A leucine on one of the target's helices sits amid the binding site, where the starting nanobody meets it with side chains from CDR1 and CDR2. The target is an acyl carrier protein phosphodiesterase from Permianibacter, or possibly one domain of it.

Target sequence: MNYLAHCCLVPATPEALAGSLLGDVIHGPDLSHLPAEIERAVRLHRFVDRWTDEHPENLAARSLFKPPLRRFAGIIIDMAYDHFLARNFAALEDRNLLAFSAQVYAALHQYQSLAPARGQARLRYIIDTDLLNQYWHWPSVQKALRGIGSRFSRPTPLTTHVDEITPLLPTLDEHFQRFYPALKIEAAKQWHKLGA

Starting nanobody: QVQLVESGGGSVQPGESLRLSCQASGRISNLLAMAWYRQAPGKQRELVARIMNSGATNYGDSAWGRFTISRDNTRNTVYLQMTSLNVEDTAVYYCNGAKINAANPNYVDEYWGRGTQVTVSS

Modelled complex:
Amino acid sequence: MNYLAHCCLVPATPEALAGSLLGDVIHGPDLSHLPAEIERAVRLHRFVDRWTDEHPENLAARSLFKPPLRRFAGIIIDMAYDHFLARNFAALEDRNLLAFSAQVYAALHQYQSLAPARGQARLRYIIDTDLLNQYWHWPSVQKALRGIGSRFSRPTPLTTHVDEITPLLPTLDEHFQRFYPALKIEAAKQWHKLGA
Amino acid sequence: QVQLVESGGGSVQPGESLRLSCQASGRISNLLAMAWYRQAPGKQRELVARIMNSGATNYGDSAWGRFTISRDNTRNTVYLQMTSLNVEDTAVYYCNGAKINAANPNYVDEYWGRGTQVTVSS
Repeated sequence: MNYLAHCCLVPATPEALAGSLLGDVIHGPDLSHLPAEIERAVRLHRFVDRWTDEHPENLAARSLFKPPLRRFAGIIIDMAYDHFLARNFAALEDRNLLAFSAQVYAALHQYQSLAPARGQARLRYIIDTDLLNQYWHWPSVQKALRGIGSRFSRPTPLTTHVDEITPLLPTLDEHFQRFYPALKIEAAKQWHKLGA
Repeated sequence: QVQLVESGGGSVQPGESLRLSCQASGRISNLLAMAWYRQAPGKQRELVARIMNSGATNYGDSAWGRFTISRDNTRNTVYLQMTSLNVEDTAVYYCNGAKINAANPNYVDEYWGRGTQVTVSS
């Protein structure tokens, strides 16, 4: 899952919201330096990524991609799912995306110093670009995918084939609509277990 | 209550530029976001550009690369600089403001101006 989905799977407390994104930038088994609720949110983040990667809906979604895009199916799906979540946010989350993103950015501002320097730069980028709202607009997702592709020394499918993803969106959305409710249930169970 | 008043609309030829202004009756620093929407005849209202209280901006498909949103907190004004206008940009342009709902922070209150007409014709 990508940034927006991770934030939605934790309670809307500053520590949990910050921890949900710190999971992308804090690595390794030792989390003892983190406040308890932030550690709990980082552990949930890791569970969500494993559960998502192994889930039959997402294995099926990855099979929609042919070479040369198939190698990038995971990141494409993660970003497409945040797009669908953003576009359906009121229906799926019963809250306003602008108000929610403001809560997340405030939480990141308060706790970003817990990340290593490279991680802090990534969190700052999320805040400064309003990244959680950018993915509502599919061309912004395409631009982000091209940006990832441009980091390679040679042309990659993410720079040359990104428009081929657009016809897949209706089918990917069907996978998302089946997957996301199941993920919310499992994340809630795991969140409770992590606090026991 | 926040009142929003648009100005700067008018008729122009394709390729020309316009600058729209939206003046707020209250402090725009108290708003989470301000935005421009547009509605062409027979079409649904669509987002053109948004600027957050942080200064971050978002643009709709129709505006990408051609329009720029900006704000002046001291004048309580938000601008839309439109360049390379074409006939498809003909619409009523609406100013929008969003404020965190006082009773429930999961929601926003929205405020809308009356709109300003932009017409692009040869």

Numbering runs sequentially along each chain, with no antibody scheme. All structures are modelled, and every effect on binding is predicted from them rather than measured. Each step mutates the parent sequence, the best design up to that point, and is compared with it.

## Step 1: L32F

L32 in the binder's CDR1 rests against that leucine, target L98. L32F is predicted to impair binding severely. The model cannot place the variant reliably, perhaps because a phenyl ring is too bulky here.

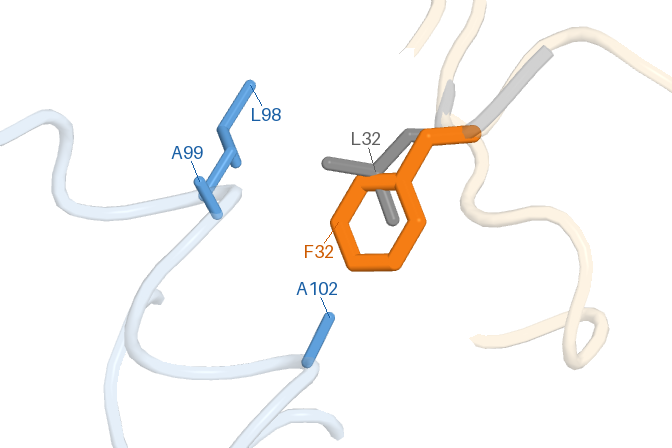
L32F overlaid on the parent's pose near target L98, A99 and A102, with the old side chain gray, the new one orange and target residues blue. These views use one predicted model apiece and draw its polar contacts as dashes; the text counts only contacts that most of the models share.

## Step 2: N106R

In CDR3, N106 lies against target R95 and forms a backbone-to-backbone hydrogen bond with target N96. With N106R, the nanobody is far less likely to bind, by the model. No dependable pose emerges. A long, positive side chain may be a poor neighbor for R95.

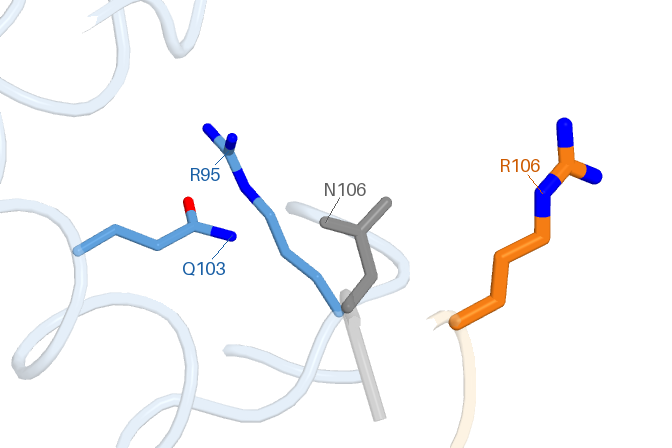
N106R overlaid on the parent's pose, with target R95 and Q103.

## Step 3: P105W

P105W replaces a CDR3 proline that only grazes target A99 and Q103. The mutation is predicted to weaken binding. Tryptophan makes the same marginal contacts, so the loop may give up proline's rigidity for nothing in return.

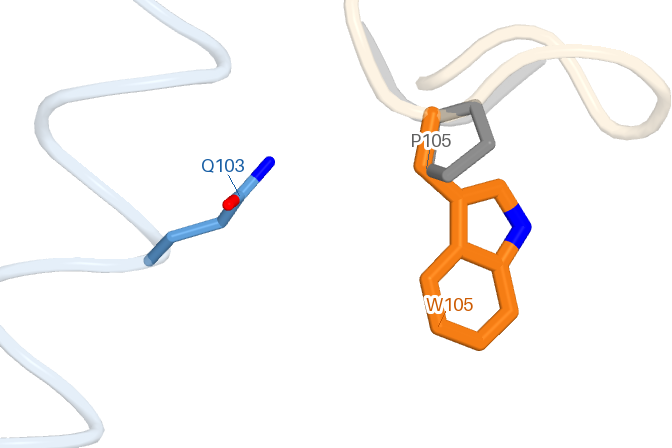
P105W beside target Q103.

## Step 4: A98G

The binder's A98, in CDR3, just brushes the target's L98. A98G is predicted to be strongly deleterious, and the variant has no reliable pose. So faint a contact hardly explains this, though glycine may loosen the base of the loop.

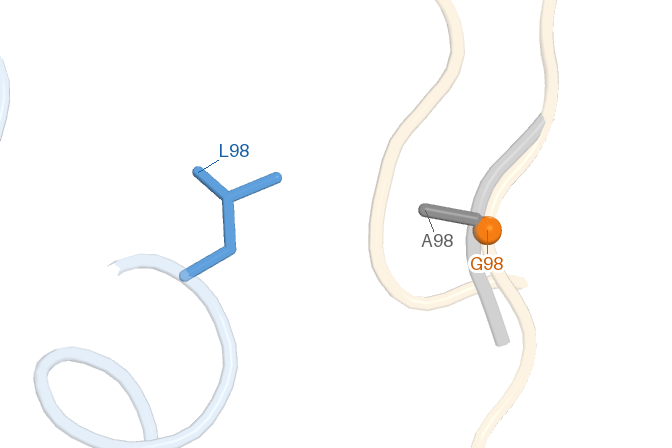
Binder A98G overlaid on the parent's pose, with target L98.

## Step 5: N58L and Y107R

N58 in CDR2 hydrogen-bonds to target D130 and Q134. Y107 in CDR3 leans on target D94 and hydrogen-bonds to its side chain and backbone. Together, N58L and Y107R are predicted to improve binding, and both enter the parent sequence.

L58 trades the hydrogen bonds for packing against Q134. R107 keeps the bond to the D94 backbone and forms a salt bridge with its carboxylate. Charge pairing and nonpolar packing are both plausible gains, but their shares cannot be separated.

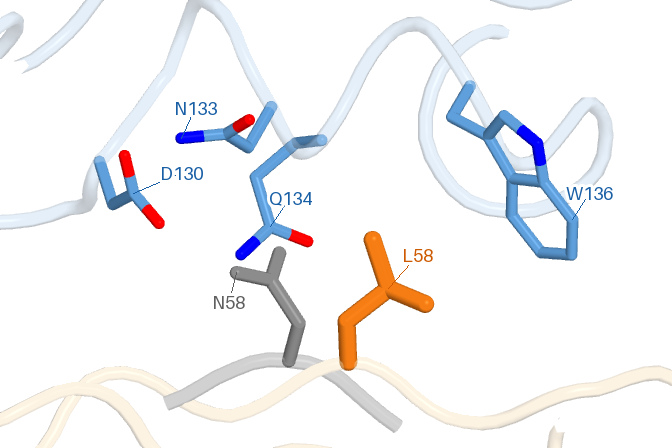
N58L among target D130, N133, Q134 and W136.

## Step 6: R50I and A56G

Both mutations fall in CDR2, where R50 packs against target L98 and A56 against target D130. The double mutant is inferior by the score.

I50 still reaches L98, but G56 has no lasting contact, and binder Y59 loses a backbone hydrogen bond to target H137. Binder L32 gains contact with target A99, and binder D61 forms a salt bridge with target R87. These gains apparently do not cover the losses, and either mutation could be responsible.

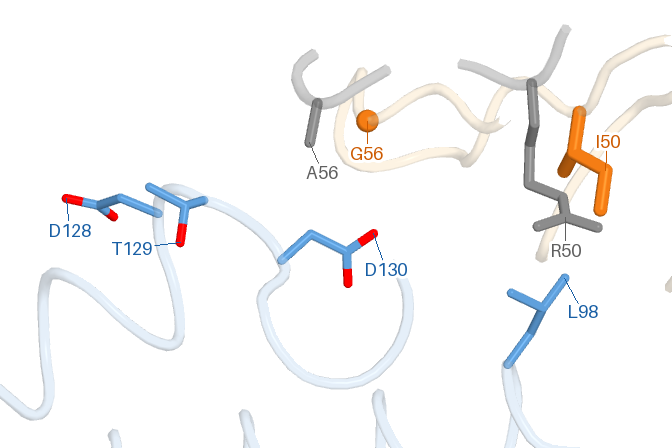
A56G and R50I, with target L98, D128, T129 and D130.

## Step 7: V108L

V108 in CDR3 sits against target N96. V108L is predicted to strengthen binding and is carried forward. Leucine keeps that contact and extends to target L98 and A99, while binder L32 now meets target A102. The extra carbon probably fills space along this nonpolar face of the helix.

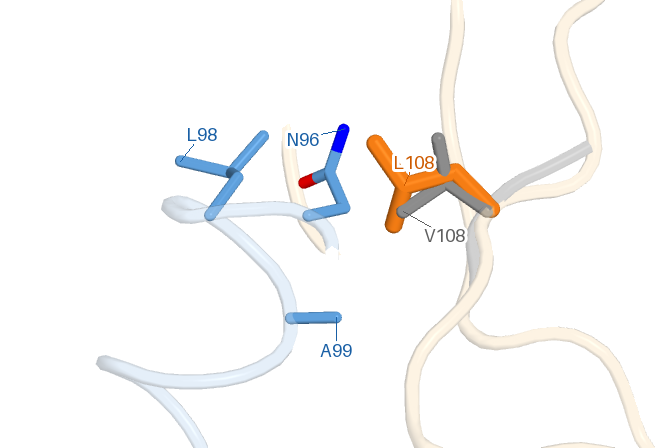
V108L with target N96, L98 and A99.

## Step 8: T57E and L108F

T57 in CDR2 hydrogen-bonds through its backbone to target Q134, and L108 covers target N96, L98 and A99. The variant carrying T57E and L108F is far inferior by the score. Its placement is uncertain. Phenylalanine may overfill the space that leucine occupies, or glutamate may be repelled by acidic target residues such as D130.

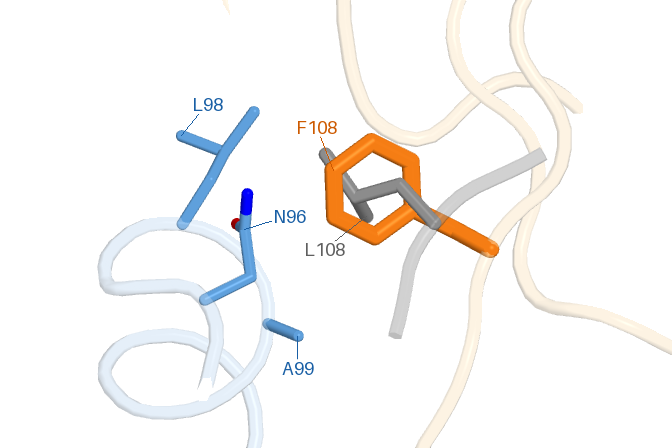
L108F overlaid on the parent's pose, with target N96, L98 and A99.

## Step 9: A33V and L58T

A33 in CDR1 is at the edge of contact with target L98, while L58 in the current parent lies against target N133, Q134 and W136. A33V with L58T is predicted to impair binding.

V33 now packs on L98, and binder L47 reaches target W136. T58, however, offers only a hydrogen bond to Q134. Losing leucine's broad contact may outweigh the gains, although neither mutation is tested alone.

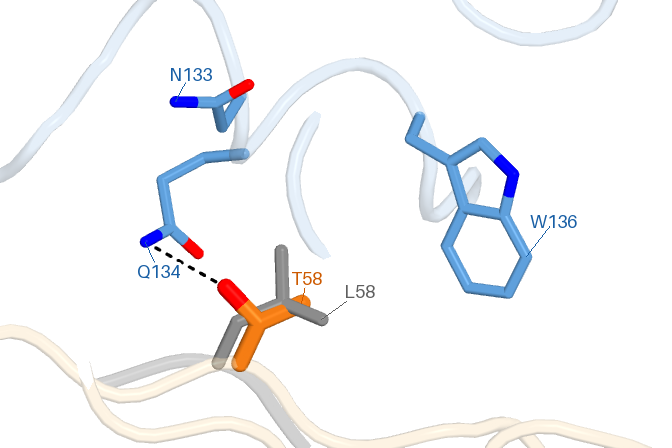
L58T with target N133, Q134 and W136.

## Step 10: R50K and Y59K

R50K and Y59K put lysines into CDR2, replacing the arginine on target L98 and a tyrosine that skims target H137. The pair is predicted to weaken binding greatly. K59 remains marginal, and K50 scarcely reaches L98. If position 50 is the cause, positive charge alone does not substitute for arginine's shape.

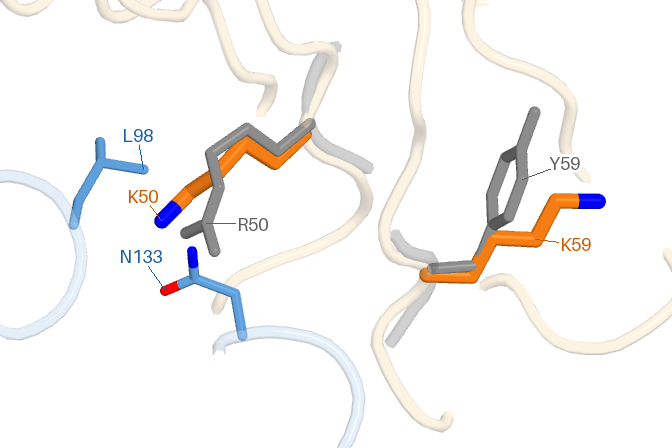
R50K and Y59K, with target L98 and N133.

## Step 11: L58Q and R107S

L58 covers target N133, Q134 and W136, and R107 pairs with target D94. By the model, L58Q with R107S is less likely to bind. Q58 only grazes N133 and W136, while S107 loses D94 and merely brushes target N96 and A99. Either loss could account for the result.

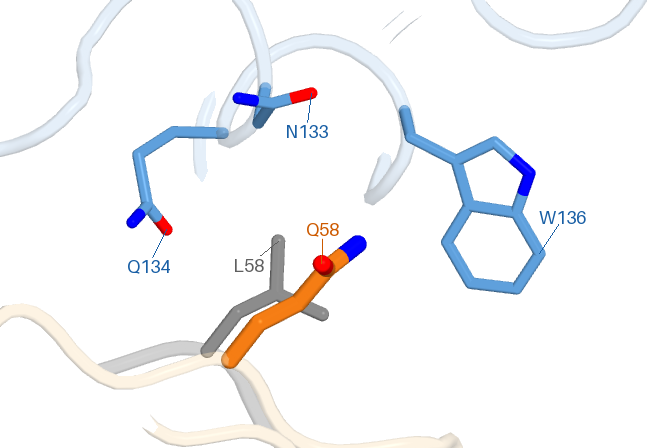
L58Q with target N133, Q134 and W136.

## Step 12: T57M

T57 holds target Q134 through a backbone hydrogen bond. T57M is predicted to be about neutral, and the parent sequence stays as it is. Methionine keeps the bond, which suggests that the main chain does the work at this position.

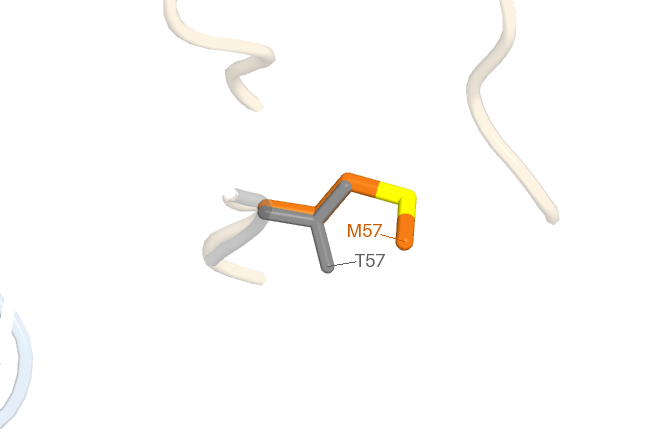
T57M, with no target residue near enough to be drawn.

## Step 13: R50L and N106H

R50 rests on target L98. N106 contacts target R95, pairs with the backbone of target N96 and, in this parent, also hydrogen-bonds to target Q103. Combining R50L with N106H is predicted to be highly deleterious. The pose is too uncertain to interpret. Histidine may fit the polar contacts less well than asparagine, and leucine lacks arginine's reach.

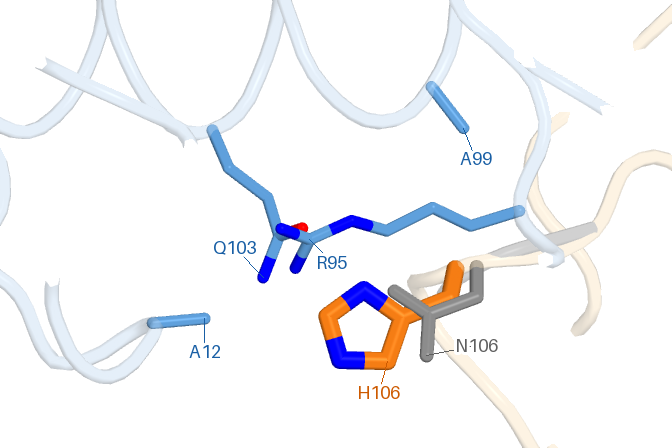
N106H with target A12, R95, A99 and Q103.

## Step 14: L58Y

L58Y places a phenol ring where leucine meets target N133, Q134 and W136. The model rates this variant much less likely to bind. Y58 retains N133 and Q134 but not W136. Elsewhere, binder L32 loses target A102 and binder I100 loses target A99, suggesting that the larger side chain shifts the whole nanobody.

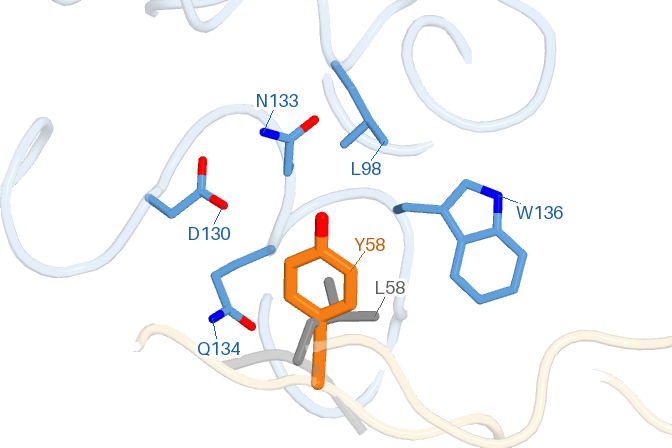
L58Y with target L98, D130, N133, Q134 and W136.

## Step 15: R50S

R50S alone shortens the side chain that lies on target L98. Predicted binding weakens sharply. S50 makes no persistent contact, and a new one between binder L58 and target H137 does not compensate. Serine presumably leaves L98 partly uncovered. Since the isoleucine variant keeps that contact and still falls behind, arginine may supply more than packing, though that variant also carries A56G.

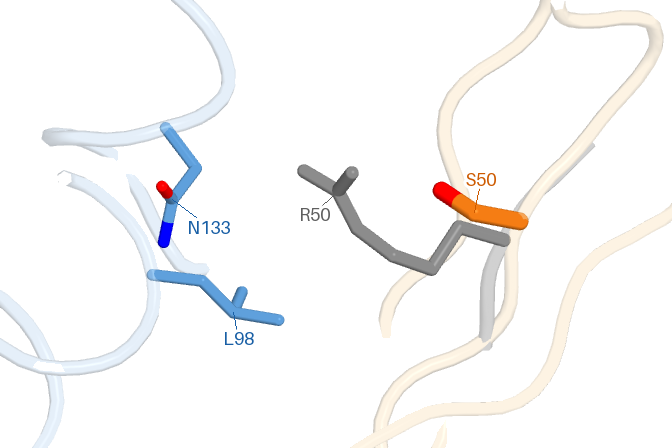
R50S with target L98 and N133.

## Step 16: L58F

L58F swaps the leucine on target N133, Q134 and W136 for phenylalanine. It is predicted to impair binding. F58 keeps N133 and W136 but loses Q134. Like tyrosine, the flat ring seems unable to follow the whole patch as leucine does.

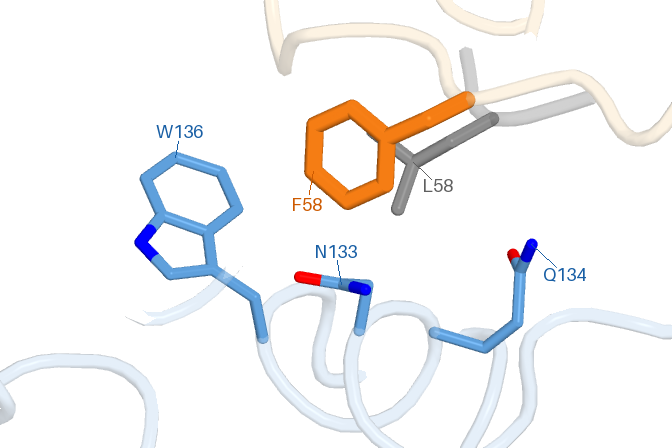
L58F with target N133, Q134 and W136.

## The resulting design

The best design is the one from step 7, carrying N58L, Y107R and V108L. It is far superior to the start by the score, and its predicted interface is of moderate confidence.

Final nanobody: QVQLVESGGGSVQPGESLRLSCQASGRISNLLAMAWYRQAPGKQRELVARIMNSGATLYGDSAWGRFTISRDNTRNTVYLQMTSLNVEDTAVYYCNGAKINAANPNRLDEYWGRGTQVTVSS

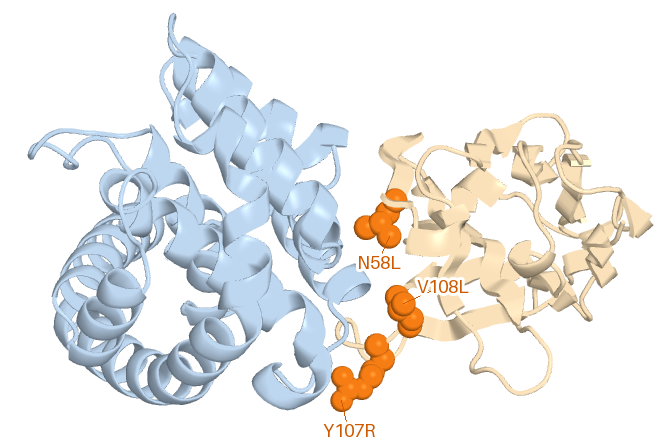
The final complex, with the target pale blue, the binder pale orange and the side chains that differ from the start as orange spheres.

## What this target wants

The predictions favor close cover of target L98 by binder L32, R50, M52 and L108, with L32 also reaching target A102, and I100 and L108 reaching target A99. Leucine suits positions 32 and 108, and every variant that replaces R50 scores lower.

On one side of this core, the model favors leucine at binder position 58, against target N133, Q134 and W136. Position 57 contributes a backbone bond and tolerates methionine. Binder A56 lies against target T129 and D130, while framework residues D61 and W64 meet target H137, the latter two untested by mutation.

On the other side, the favored CDR3 has asparagine at 106 for its bonds to target N96 and Q103, and arginine at 107 opposite target D94, although R107 is only ever changed alongside position 58.

The predictions argue against aromatic rings at binder positions 32, 58 and 105, and possibly 108. They also disfavor larger side chains at 106, serine at 50 and glycine at 98.